Minibinder design against the galactitol-specific IIB component

This site asks a binder to cover exposed hydrophobic side chains while accommodating the charges beside them. It lies on the galactitol-specific IIB component of the phosphotransferase system from Enterobacterales, where a helical surface of leucine, phenylalanine and methionine is bordered by a glutamate and several lysines.

Target sequence: MQLACDSTRVKRLKTDKEQVNNMKIMAICGSGLGSSFMVEMNIKKVLKKLNIQADVQHSDLSSAIPGEADLFVMAKDIAASASIPENQLVVITNIIDINELETKLIAHFEKHPVS

Starting binder sequence: SLSRRLQRRIIRVVIEDMYDFLRRFFDDERRIRRILRRVRRVMRRAFRRGRSALEALIRAMRVLLDLDNDEVMDNATELYLRLMRKIERLQAQN

A model of the two together, with the target as the first chain:
Amino acid sequence: MQLACDSTRVKRLKTDKEQVNNMKIMAICGSGLGSSFMVEMNIKKVLKKLNIQADVQHSDLSSAIPGEADLFVMAKDIAASASIPENQLVVITNIIDINELETKLIAHFEKHPVS
Amino acid sequence: SLSRRLQRRIIRVVIEDMYDFLRRFFDDERRIRRILRRVRRVMRRAFRRGRSALEALIRAMRVLLDLDNDEVMDNATELYLRLMRKIERLQAQN
Repeated sequence: MQLACDSTRVKRLKTDKEQVNNMKIMAICGSGLGSSFMVEMNIKKVLKKLNIQADVQHSDLSSAIPGEADLFVMAKDIAASASIPENQLVVITNIIDINELETKLIAHFEKHPVS
Repeated sequence: SLSRRLQRRIIRVVIEDMYDFLRRFFDDERRIRRILRRVRRVMRRAFRRGRSALEALIRAMRVLLDLDNDEVMDNATELYLRLMRKIERLQAQN
């Protein structure tokens, strides 16, 4: 699945609404449910700005298993406790910093394209 | 578990704050009231099922996020943090 910039008109006509299996993204923060939900909200805001469709949820560390989502966005303090492959992991240090999140999500998708 | 009185106070605070929030972006009073009825319903259901104030707030916030409105999305985190602080103060007073 190619999640790269949809604003670039790069021959992606076949990735329109017919692609109904959205990427699943899971937000996990070690500070509890409230902080994980805040990360989920910020991911949704970034993805909307980037015009990327995905199913974004929040959960706890027990759900940080490679098969549970396509991408995990995790706070730094808990990412070390997870066995998530680098190609499925984005680590953030300041969960309220939306610019950090945007920058790291863009970098992740550029480094790990799905096609 | 939270007392019924505290549950009602939490719901009232959330509804009042969300009303002021929504009127910044919506002119249709009937639509705002419809949204807030859904917020009240999900919060009451959460409390009936023994959920925490935080879980009730998260469910309330999802009603707003489901509107899929850019202005709501852009301002949701600030609203959430403000409501968390208000609810924490209410719980600390008991």

All structures and binding effects described here come from computation rather than measurement.

The starting binder meets the target with its third and fourth helices. Binder I58, M61, R62, L65 and Y80 gather around target F37, while binder T77 and L81 lie against target M38. Binder D68 and D70 form salt bridges with target K48. Each mutant carries one substitution in the binder and is compared with the running best, which at first is the starting design.

1. I58W replaces an isoleucine in helix 3 that rests against target L33 and F37. The substitution is computed to be strongly unfavorable. The tryptophan keeps F37 and reaches target H58 but leaves L33, and a salt bridge appears between binder D74 and target K45. A broad, rigid ring probably cannot fill the space beside L33 as the compact isoleucine does.

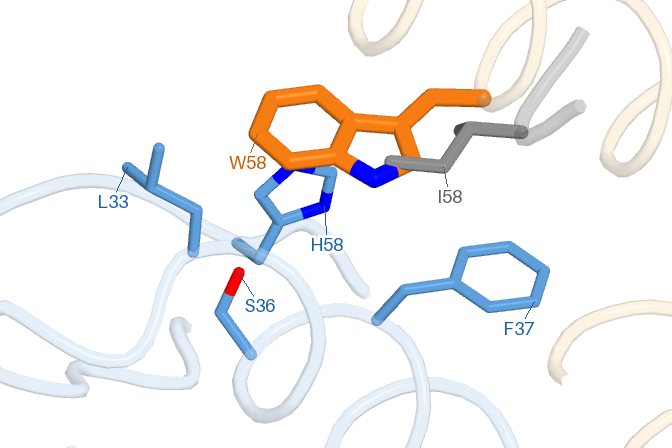
I58W beside target L33, F37 and H58, with the old side chain in gray, the new one in orange and target residues in blue. Throughout, dashed lines are the polar contacts of just the one model drawn; some don't hold up in repeat predictions, and the text doesn't count them.

2. I58S puts a small polar side chain in place of the same isoleucine, next to target L33 and F37. This too is computed to be strongly unfavorable, and the starting design remains the running best. The mutant has no reliably predicted binding arrangement, so its contacts cannot be read. Loss of hydrophobic bulk is a plausible cause.

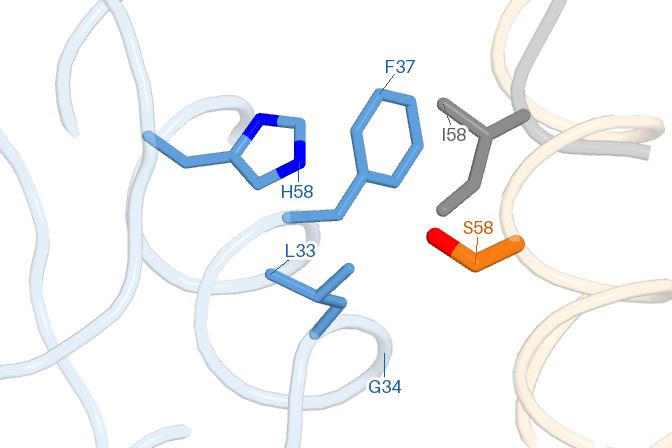
I58S, shown with target L33, G34, F37 and H58.

3. R62K exchanges a helix 3 arginine that contacts target F37, forms a salt bridge with E40 and hydrogen-bonds to H58, while sitting near the like charge of target K44. The exchange is computed to be favorable and becomes the running best. Lysine retains F37 and E40, gives up the hydrogen bond and no longer sits close to K44. Relief of charge repulsion may explain the gain, perhaps helped by a new contact between binder Y80 and target M38.

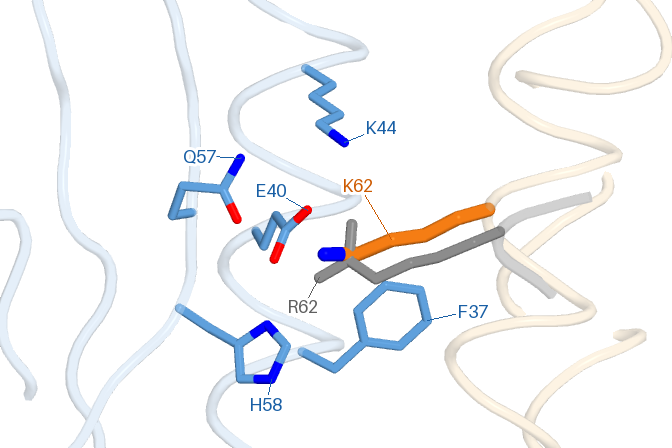
R62K among target F37, E40, K44, Q57 and H58.

4. M73F changes a helix 4 methionine that lies against target K45 in the running best. The computed effect is unfavorable, although the ring spreads across target K44, K45 and K48. A flexible chain may suit these lysines better than a rigid aromatic group, but the contacts alone do not explain the loss.

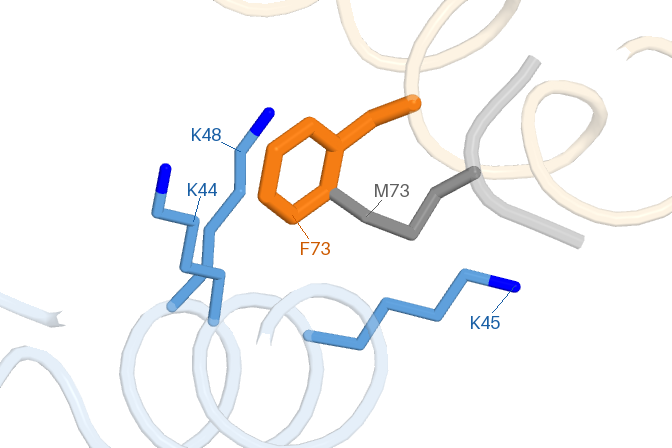
M73F beside target K44, K45 and K48.

5. L54I moves the branch point of a helix 3 leucine that covers target L33 and G34. The mutant is computed to be unfavorable. Isoleucine loses L33 and only grazes G34. Elsewhere, binder M73 gains target K44, and binder T77 replaces Y80 against target M38. Branching nearer the backbone probably leaves too little reach at position 54.

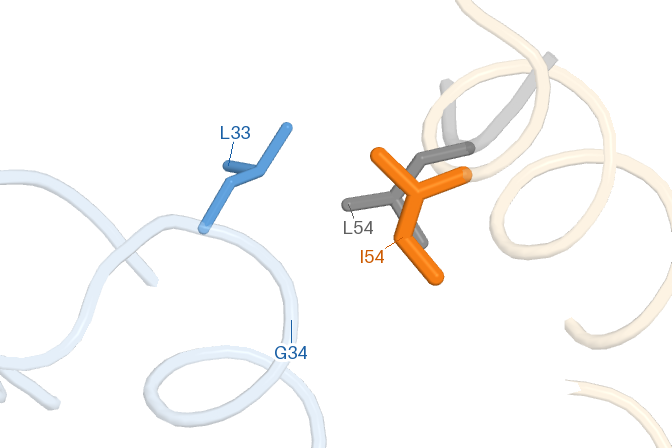
L54I next to target L33 and G34.

6. L54M gives the same position an unbranched side chain, where leucine touches target L33 and G34. Again the computed result is unfavorable. Methionine holds G34 but misses L33, even as binder T77 gains target M38 and binder Y80 settles against G34. Both replacements of L54 lose L33, which suggests that shape matters here as well as hydrophobicity.

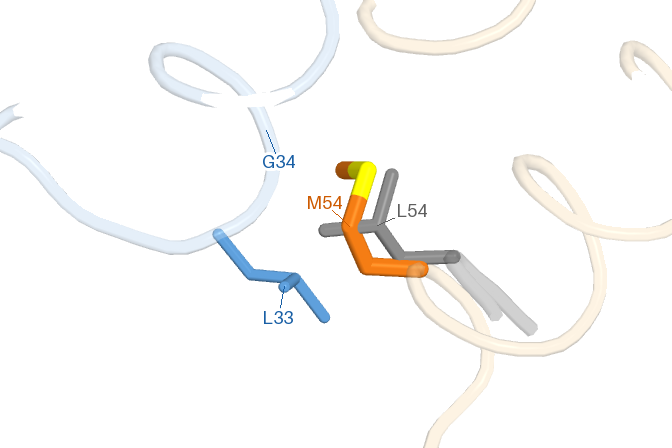
L54M, shown with target L33 and G34.

7. L81F enlarges a helix 4 leucine that sits on target M38. This substitution is computed to be unfavorable. Phenylalanine still meets M38, but the neighboring binder Y80 no longer does, so the larger ring may disturb how the two side chains share that methionine.

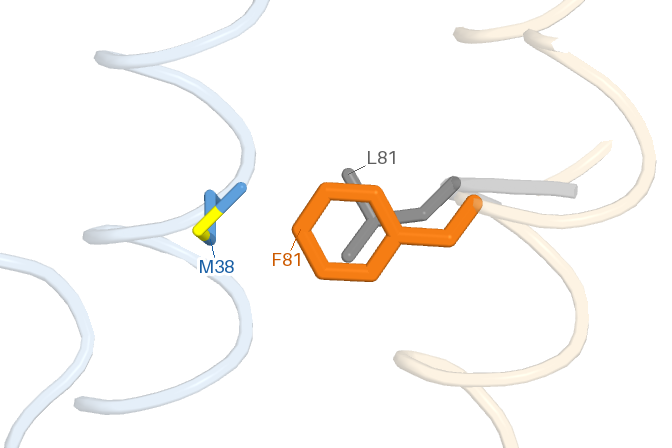
L81F beside target M38.

8. D74Q removes the charge of a helix 4 aspartate that forms a salt bridge with target K45. The effect is computed to be neutral, and the aspartate stays. Glutamine only brushes K45, while binder M73 gains contact with target K48. The salt bridge may be worth little, as is common for ion pairs exposed to water, or the new contact may offset its loss.

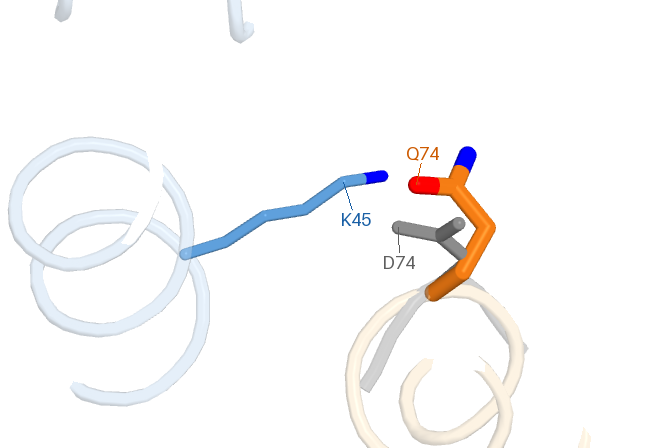
D74Q next to target K45.

9. L54G deletes the side chain that lies over target L33 and G34. The deletion is computed to be unfavorable. Glycine makes no lasting contact with the target, and binder Y80 loses its hydrogen bond to the G34 backbone. Losing L33 is again a likely cause, and glycine may also loosen the helix.

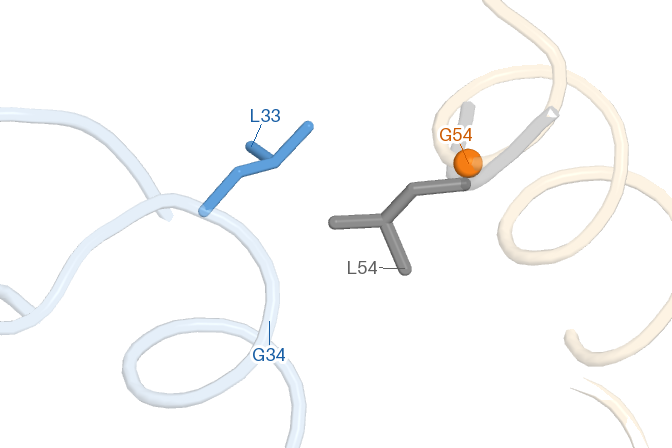
L54G, shown with target L33 and G34.

10. Y80F takes the hydroxyl off a helix 4 tyrosine that hydrogen-bonds to the backbone of target G34 and rests on F37, M38 and M41. Computed to be favorable, it joins R62K in the running best. Phenylalanine keeps the hydrophobic contacts and lies against G34, while binder K62 gains a hydrogen bond to target Q57. The hydroxyl's bond may not have repaid the cost of removing a polar group from water.

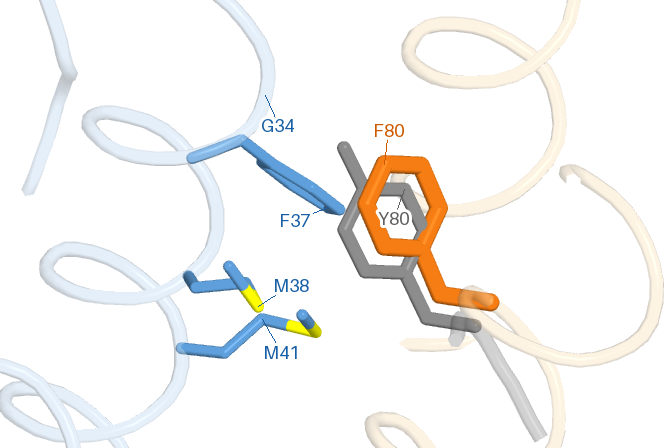
Y80F among target G34, F37, M38 and M41.

11. D74H puts an imidazole ring in place of the aspartate, which now only skims target K45. The computed outcome is essentially unchanged, so the running best stands. Histidine makes equally slight contact with K45, suggesting that this position contributes little.

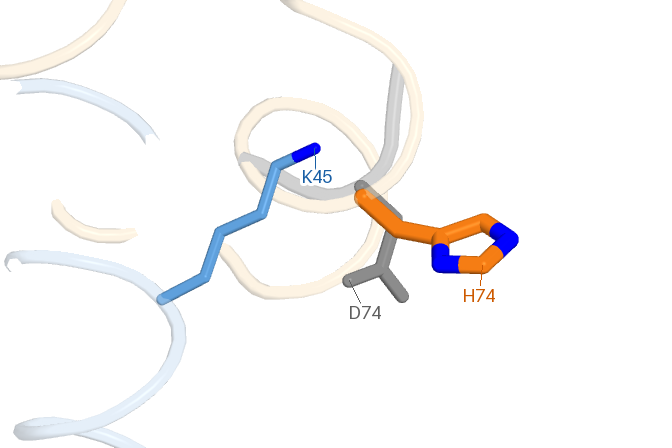
D74H beside target K45.

12. T77M replaces a helix 4 threonine in marginal contact with target M41, N42 and K45. The substitution is computed to be favorable, making R62K+Y80F+T77M the running best. Methionine settles against target M38 and M41, although binder L65 loses M41 and binder F80 loses target G34. A longer, flexible, nonpolar chain probably fits this methionine-rich surface better than a short polar one.

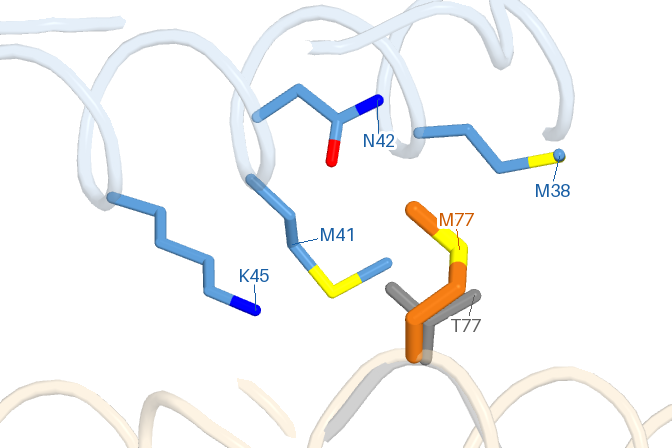
T77M, shown with target M38, M41, N42 and K45.

13. R31D reverses the charge of a helix 2 arginine that has no persistent contact with the target. The reversal is computed to be neutral and is not carried forward. Aspartate likewise stays clear of the target, which probably explains the indifference.

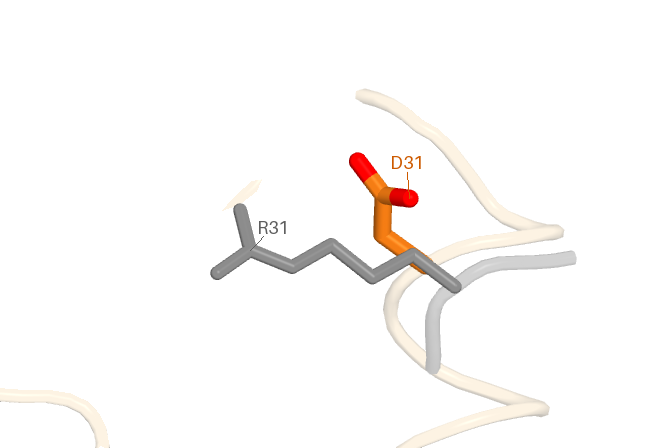
R31D, with no target residue near enough to be drawn.

14. A76F adds a ring to a helix 4 alanine that lightly touches target M41. The result is computed to be unfavorable. Phenylalanine reaches target F37 and M41, but binder K62 loses its hydrogen bond to target Q57 and binder L81 leaves target M38. The added bulk seems to make its own contacts by displacing useful ones.

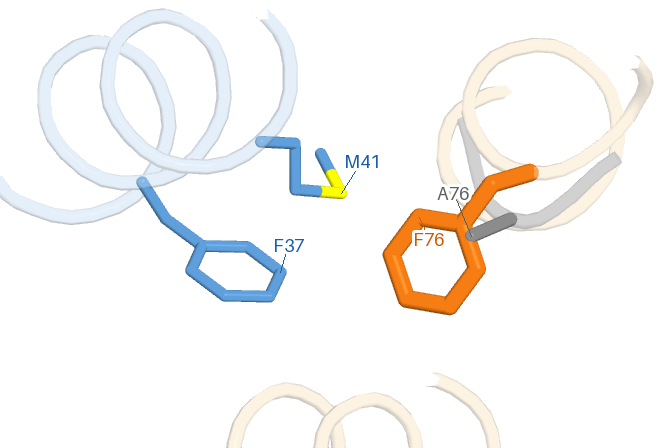
A76F beside target F37 and M41.

15. K62G removes the lysine that contacts target F37, pairs with E40 and hydrogen-bonds to Q57. Its removal is computed to be unfavorable. Glycine keeps none of these interactions. Lysine probably suits this boundary because its hydrocarbon stem can lie on the aromatic ring while its charged tip reaches polar partners.

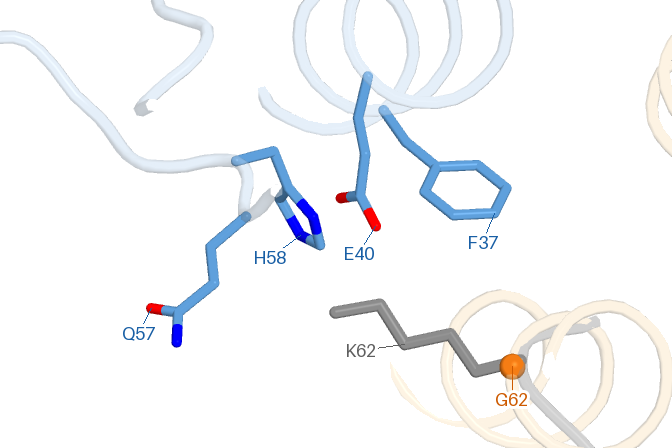
K62G, shown with target F37, E40, Q57 and H58.

16. D74N swaps the aspartate that grazes target K45 for an amide of similar size. This mutant is computed to be neutral and is not retained. Asparagine also makes only glancing contact with K45. With glutamine and histidine behaving alike, a negative charge appears unnecessary here.

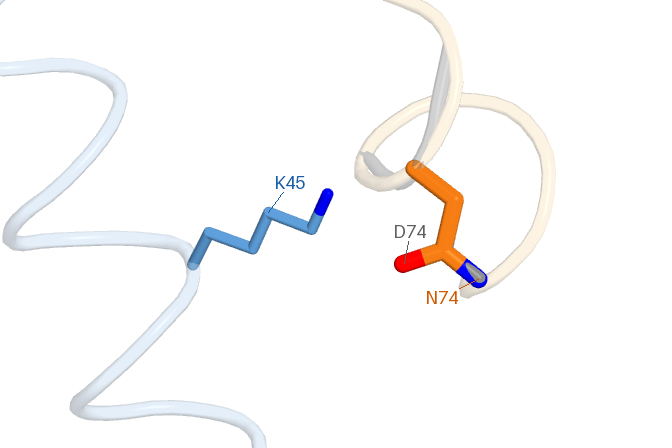
D74N beside target K45, with the old binder superimposed on the new pose.

17. I58R introduces a long, charged side chain where isoleucine meets target L33 and F37. The computed effect is strongly unfavorable. Arginine keeps only F37, binder E55 also leaves L33, and binder K62 loses both F37 and its salt bridge with target E40, though binder L65 regains target M41. As with tryptophan and serine, the likely problem is the loss of a compact hydrophobic fit, here with disruption spreading along helix 3.

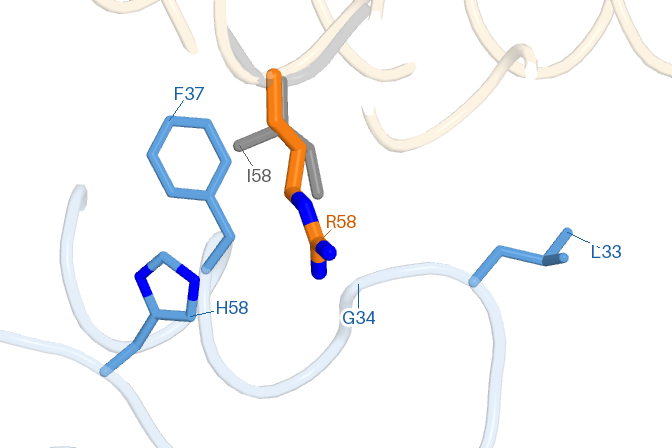
I58R among target L33, G34, F37 and H58.

The best design overall is R62K+Y80F+T77M. It is computed to be far more favorable than the start, and its interface is predicted with confidence.

Final binder sequence: SLSRRLQRRIIRVVIEDMYDFLRRFFDDERRIRRILRRVRRVMRRAFRRGRSALEALIRAMKVLLDLDNDEVMDNAMELFLRLMRKIERLQAQN

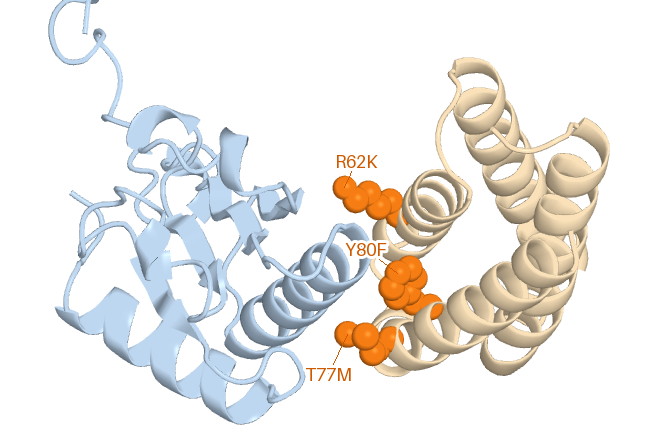
The final complex, with the target in pale blue, the binder in pale orange and the side chains of R62K+Y80F+T77M as orange spheres.

The predictions favor a closely fitted nonpolar surface over target L33, F37, M38 and M41. On binder helix 3, that means leucine at 54 to reach L33 and isoleucine at 58, the most sensitive position tested, to span L33 and F37. Binder M61 and L65 also contact F37, but neither is varied. On helix 4, the preferred side chains are methionine at 77, phenylalanine at 80 and leucine at 81, which together cover the target's methionines.

At the charged border, the predictions favor lysine at binder position 62, paired with target E40 and clear of K44, and methionine over phenylalanine at 73. Binder D68 and D70 keep their salt bridges to target K48, though their value is untested. Binder positions 31 and 74 tolerate the substitutions tried. The computed results argue against losing contact with target L33, placing polar or oversized side chains at binder position 58, stripping 54 or 62 to glycine, and adding aromatic bulk at 73, 76 or 81, even where the ring touches more of the target.